A helical minibinder against the flagellar secretion chaperone FliS

The surface covered by the binder on FliS, a flagellar secretion chaperone from Epsilonproteobacteria, was built almost entirely of helices. It presented aliphatic and aromatic side chains interspersed with acidic and basic ones.

Target sequence: MTSNLAYNTYAQNNIGVESPEKLIQMMYEGILRFNMQAKRSMNENDIERRTYWINRSSAVISELINVLDYNQGDVSHYLAGLYTYQLRLLVEANLHNDSTKLDEINQVFKGLLEAWKESTNVASQA

The binder had 71 residues arranged in three helices and started from this sequence: DPALELFEEQVEEVEEEVDELDDDRSPVAREAARFFRENGPDIAGDLLSMSLETYEGLRDFIQEDDEAELQ

Backbone model:
Amino acid sequence: MTSNLAYNTYAQNNIGVESPEKLIQMMYEGILRFNMQAKRSMNENDIERRTYWINRSSAVISELINVLDYNQGDVSHYLAGLYTYQLRLLVEANLHNDSTKLDEINQVFKGLLEAWKESTNVASQA
Amino acid sequence: DPALELFEEQVEEVEEEVDELDDDRSPVAREAARFFRENGPDIAGDLLSMSLETYEGLRDFIQEDDEAELQ
């Protein structure tokens, strides 16, 4: 009679995320948010908070790399390369206090987020 | 869930800020979005193979600081 524990935890703690499709969307959105917070921290000259938010963004991107299934062929290798390039931009943003690198990263992930929504759920909107 | 509401509000603010950026400033972004649209089903199959353990860890990580910002 305890078979619903995992389901209840999902239902209570999910942020509108009941599916892996929505989790990927949240990961992209999280990257956007963390990079914005890092940019705000740069504007405030707060090196500790800047690094904190960049580390959180880097962690999400690293997990996007970790979840890739390389049995899917060239698509997985392209995404791994793209994500790895974003990690390098995050390092450069932090080393040089360069918010333009954060803007470039967010343009990439916003484009991916829009394409993801089109691929998975937006067409079912009625 | 107050943490979820804060997260969604901050995402909306970020999306508006990114929309104000010049799309042409990032050729990498244009090519990535095109590749993603052309290969959507294969990409979805790849990304959706994640384990339940990974799913729960990432969800918690993304939300970790939202409760602190609710004050």

All structures and effects described here were computed, and none was confirmed by experiment. Each candidate was compared with the reference, meaning the best design up to that point. The first reference was the starting design, whose position on FliS could not be modelled reliably.

The candidate V18->H + S26->L + I62->V was predicted to bind more weakly. Its mutations lay in helix 1, the following loop and helix 3, respectively. Neither design had a dependable placement, so contacts could not explain the loss.

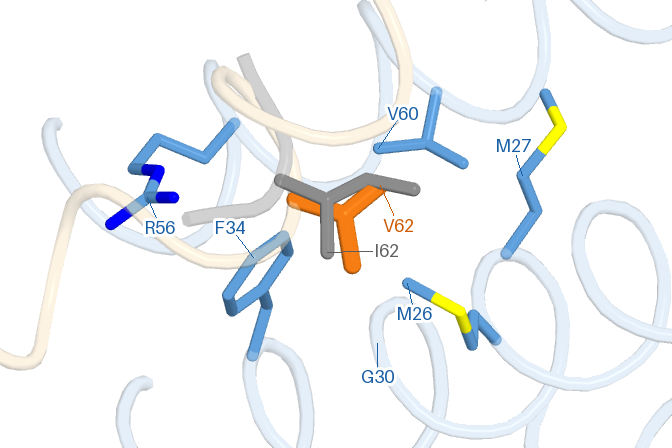
Binder mutation I62->V is shown with the old side chain in gray, the new one in orange, and target residues including M27, G30 and F34 in blue. Here and below, any dashes link polar atoms that lie close in one sampled model; the text goes by what most predictions agree on, which may be fewer bonds.

With L21->K + I62->T + E64->L, predicted binding was essentially unchanged. A loop leucine became charged, while helix 3 lost one hydrophobic side chain and gained another. The binding mode remained uncertain.

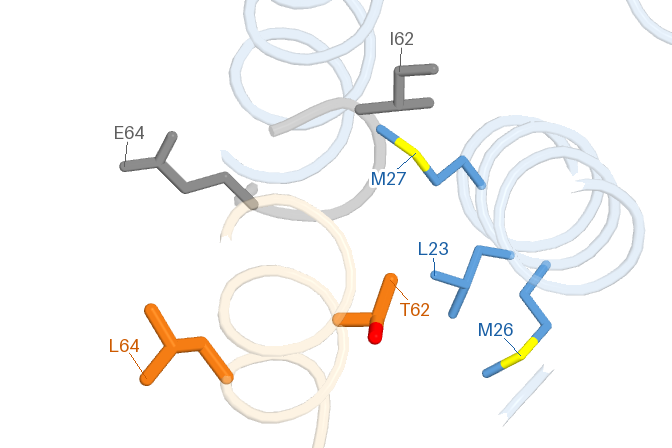
I62->T + E64->L appears with target L23, M26 and M27, the old binder superimposed on the new pose.

R37->Q left predicted affinity about where it had been. It replaced a positive charge in helix 2 with a neutral amide, and neither side chain could be assigned trustworthy contacts.

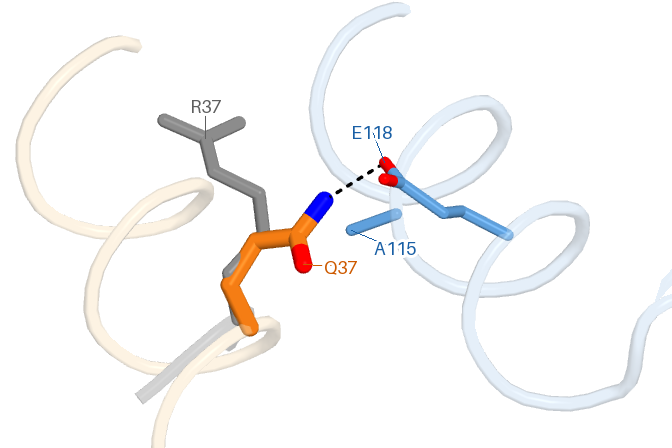
R37->Q is shown with target A115 and E118.

The combination Q10->N + L21->P + A32->D was computed to be unfavorable. It shortened an amide in helix 1, restricted the loop backbone and added a charge to helix 2. Without a settled pose, the cause could not be identified.

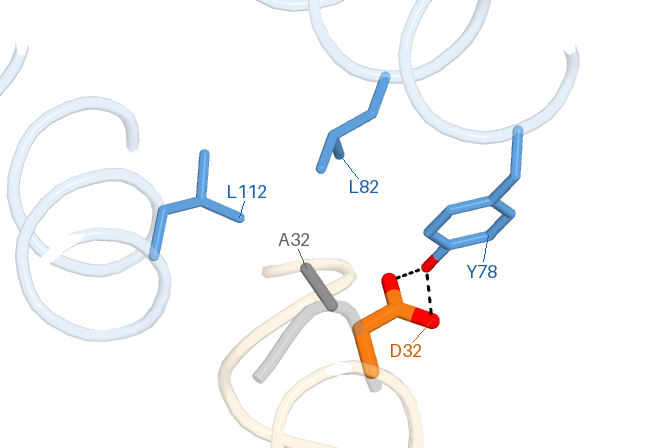
A32->D is drawn with target Y78, L82 and L112.

Y55->K, in helix 3, made little difference to predicted binding. The lysine lay against target L23, whereas the tyrosine had no reliable placement, but this contact brought no evident advantage.

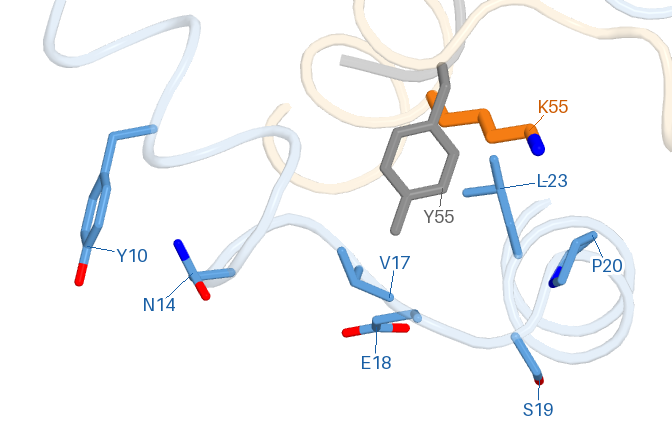
Y55->K appears among target residues including E18, P20 and L23.

For E8->D, in helix 1, predicted affinity was about the same. The shorter acid was modelled near target E29, a pairing of like charges that offered no attraction. The starting design remained the reference.

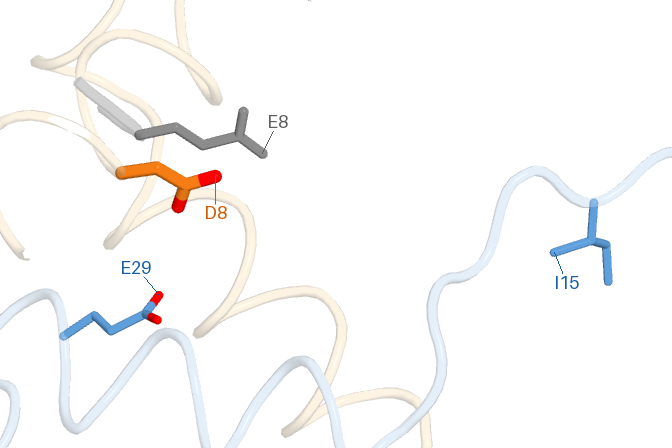
E8->D is shown with target I15 and E29.

Y55->L was predicted to improve binding greatly. In place of an uncertain pose, the model showed the leucine resting on target P20 and L23. Lysine had also reached L23 without benefit, which suggested that this nonpolar patch suited a compact aliphatic group better than a charged chain or a bulky phenol. This candidate became the reference.

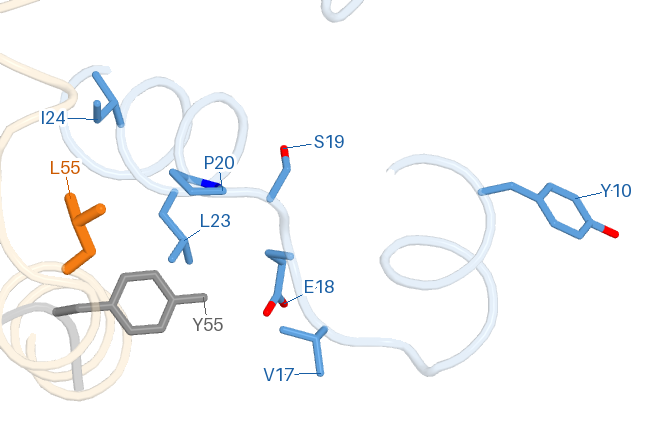
Y55->L is drawn with target residues including P20, L23 and I24.

With D66->V, in helix 3, predicted affinity increased sharply. The aspartate had formed a salt bridge with target R33, which the valine only grazed. However, binder D65 now paired with R33, and binder E8 gained a salt bridge to target K22. Removing one of several neighboring acids may have allowed a better arrangement of ion pairs. The mutation was carried forward.

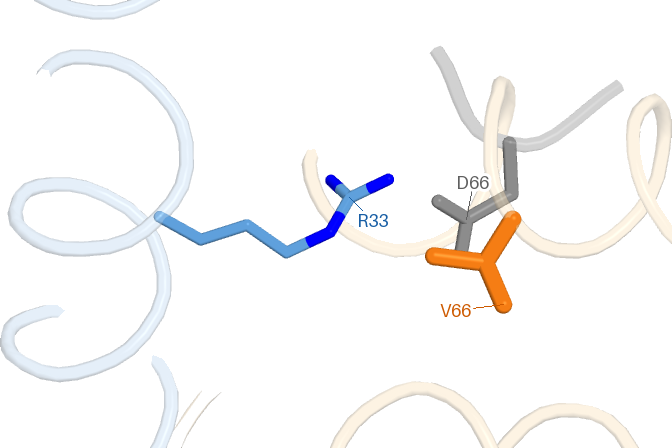
D66->V is shown beside target R33.

F7->L + S26->P + I43->V was predicted to impair binding. In helix 1, F7 had covered target M26, E29, G30 and R33, but leucine reached only M26. In helix 2, valine kept the contact of I43 with target V75 and lost that with L79. The loop proline made fuller contact than serine, meeting target E104 and Q107. Elsewhere, binder D65 lost its bridge to target R33. Smaller hydrophobic side chains were a plausible cause, although the effects could not be separated.

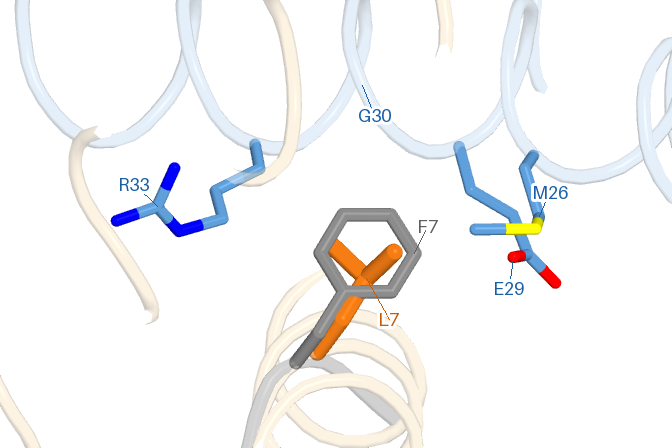
F7->L appears with target M26, E29, G30 and R33.

The candidate E8->Y + A32->Y + F36->M showed reduced predicted binding. Binder Y8 exchanged the salt bridge to target K22 for hydrogen bonds to K22 and E29, and binder Y32 extended beyond target L82 to Y78 and V108. In helix 2, F36 had nestled among target Y28, L79, L112, A115 and W116, of which methionine retained only L112 and A115. The added tyrosine contacts may have failed to repay the lost ion pair and aromatic packing.

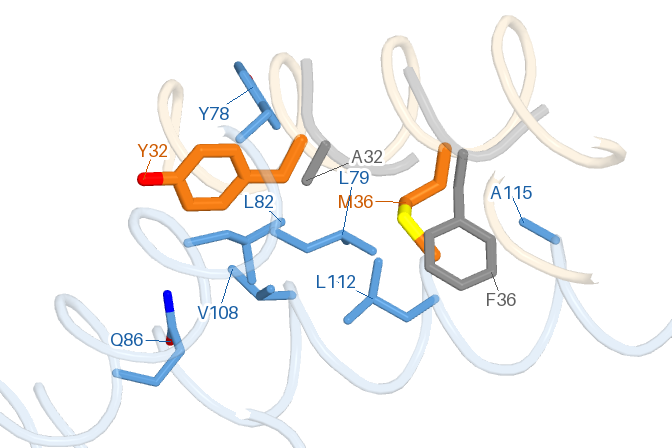
F36->M + A32->Y is shown with target residues including Y78, L82, L112 and A115.

D65->E was computed to be strongly unfavorable. From helix 3, the aspartate had bridged target R33 and R56 while lying against W53. Glutamate kept the salt bridge to R56 and added a backbone hydrogen bond there, but lost the other partners. Distant contacts also shifted, with binder V18 leaving target Q107 and binder L47 leaving target I24. Since the charge was conserved, the site appeared sensitive to side-chain length.

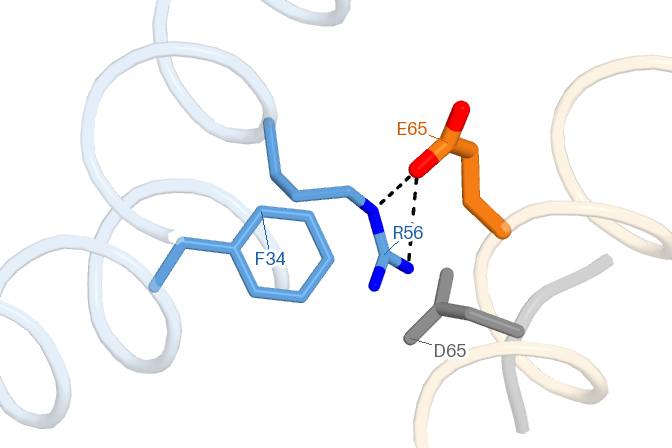
D65->E is drawn with target F34 and R56, the old binder overlaid on the new pose.

With F7->D, predicted affinity decreased steeply. The ring's packing across target M26, E29, G30 and R33 gave way to no persistent contact. Nearby, binder E8, Q10 and V11 lost their respective interactions with target K22, R33 and E29. A flat ring can fill the space over a helical glycine, whereas a short acid would cover little of it and might be repelled by E29.

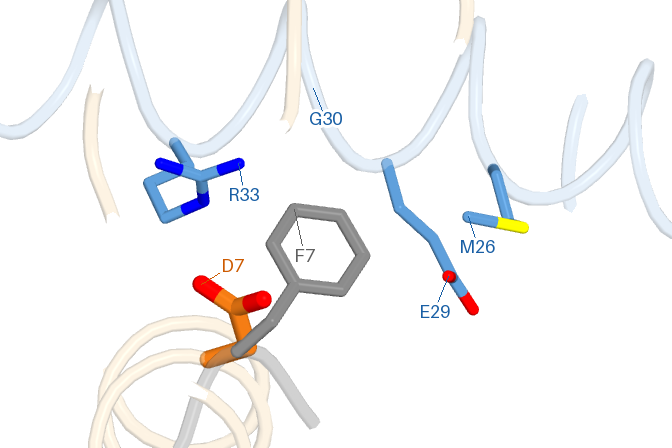
F7->D is shown with target M26, E29, G30 and R33.

Predicted binding was practically unchanged by F35->M. This helix 2 position had touched target V75 and Y78, and methionine held on to Y78 alone. Binder A32 gained a backbone hydrogen bond to that tyrosine. The ring at position 35 seemed dispensable, but the mutation was not retained.

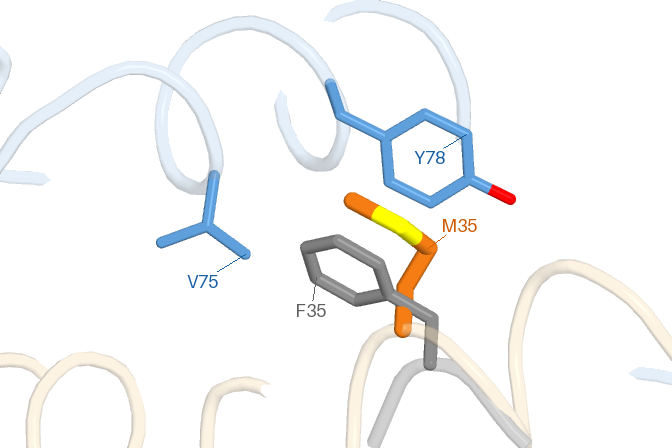
F35->M appears beside target V75 and Y78.

F61->Y was computed to be roughly neutral. Either ring, projecting from helix 3, lay against target F34, R56, A59 and V60, with a backbone hydrogen bond to R56. Tyrosine added a further hydrogen bond to R56, perhaps worth little more than the bonds to water it replaced. The reference kept phenylalanine.

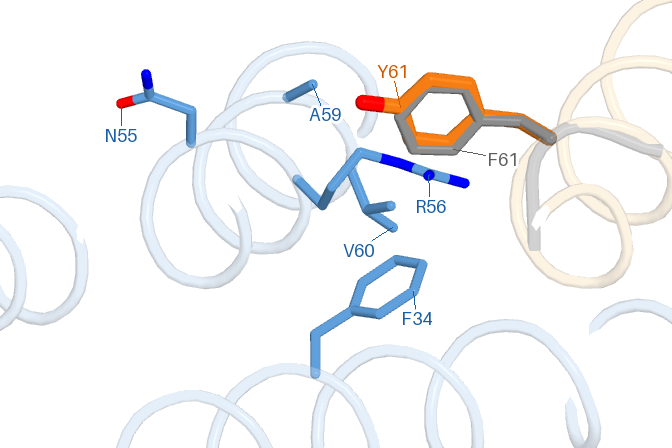
F61->Y is drawn with target residues including F34, R56, A59 and V60.

The candidate D46->V + L58->M + Q63->L was predicted to bind more tightly. In helix 2, valine gave up a hydrogen bond to target S76 for glancing contacts with L68, Q72, V75 and S76. In helix 3, methionine preserved the packing against target M27 and E63 and extended it to V60, while leucine met target M26 as glutamine had. Better nonpolar coverage may have accounted for the gain, though no single mutation could be credited. All three entered the reference.

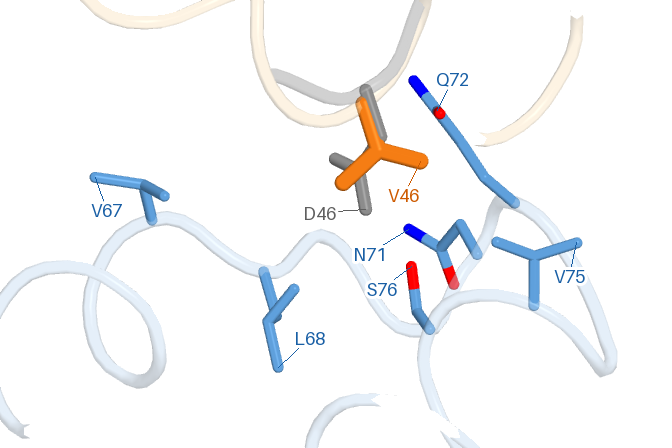
D46->V is shown with target residues including L68, Q72, V75 and S76.

V66->Q had no appreciable effect on predicted affinity, and valine stayed. Both side chains merely brushed target R33. Their equivalence suggested that the earlier gain at this position came from removing aspartate rather than from adding a hydrophobic group.

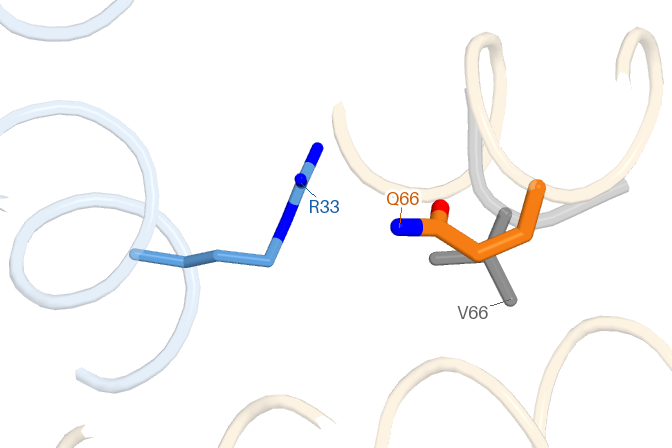
V66->Q appears beside target R33.

After E15->L, in helix 1, predicted binding was much the same. The glutamate had leaned on target K110 while sitting near the like charges of E29 and E114. Leucine removed that apparent conflict and touched both K110 and L113, but binder R37 lost its salt bridge to target E118, possibly offsetting any benefit. The mutation was not kept.

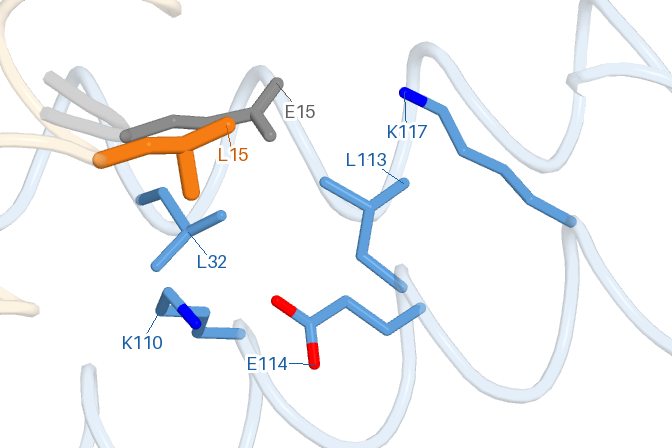
E15->L is drawn with target residues including K110, L113 and E114.

The loop mutation S26->V was predicted neither to improve nor to impair binding noticeably. Its contact moved from target Q107 to E104, apparently an even trade, and the reference retained serine.

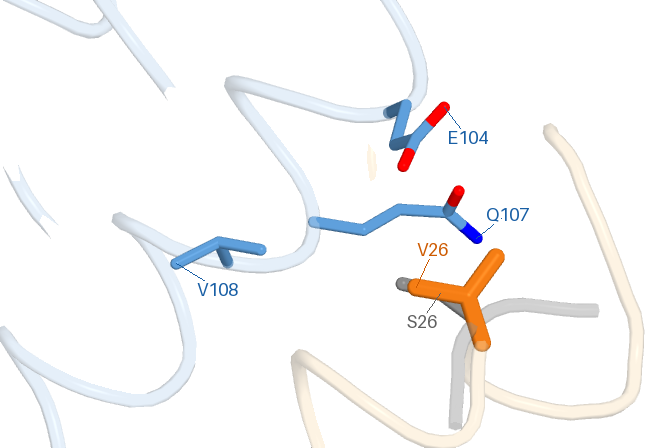
S26->V is shown with target E104, Q107 and V108.

E15->V left predicted affinity close to that of the reference and was not adopted. Valine maintained the contact with target K110 and eliminated the charge near E29 and E114. As neither valine nor leucine helped, that repulsion probably cost little, perhaps because the target lysine tempered it.

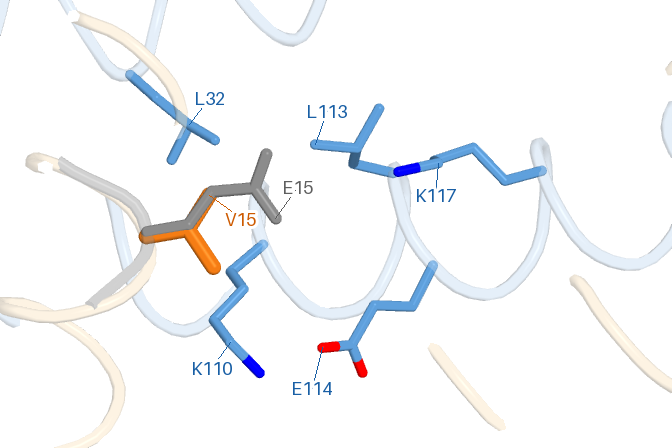
E15->V appears with target residues including L32, K110 and E114.

The best design overall carried D46->V + Y55->L + L58->M + Q63->L + D66->V. It had a confidently modelled interface and was predicted to bind far more tightly than the start.

Final sequence: DPALELFEEQVEEVEEEVDELDDDRSPVAREAARFFRENGPDIAGVLLSMSLETLEGMRDFILEDVEAELQ

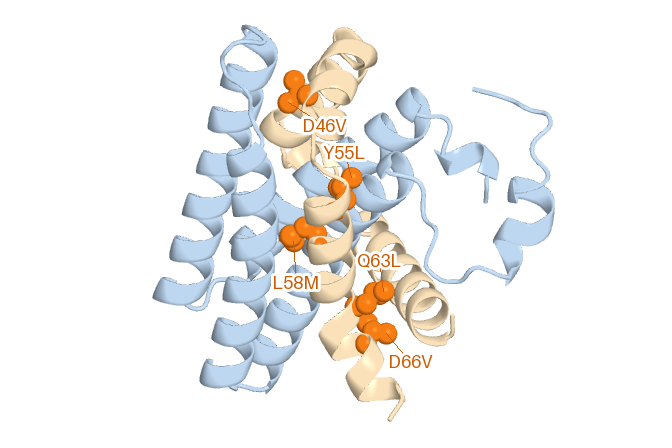
The whole final complex is shown with the target in pale blue, the binder in pale orange and the side chains that differ from the start as orange spheres.

Taken together, the predictions favored broad hydrophobic contact supported by well-placed ion pairs. The clearest preferences in the binder were leucine at 55 against target P20 and L23, phenylalanine at 7 over target M26 and G30, aspartate at 65 between target R33 and R56, and an uncharged residue at 66. Grouped mutations gave less direct support to phenylalanine at 36, in the pocket lined by target Y28, L79 and W116, and to the binder set V46, M58 and L63. Either phenylalanine or tyrosine served at 61, and positions 15, 26 and 35 tolerated the single mutations tried.

The predictions disfavored tyrosine or lysine at 55, aspartate at 7 or 66, and the longer acid at 65, as well as combinations that trimmed well-packed hydrophobic side chains. On this surface they rewarded the fit and charge of a few key side chains more than an extra hydrogen bond or the removal of every apparent repulsion.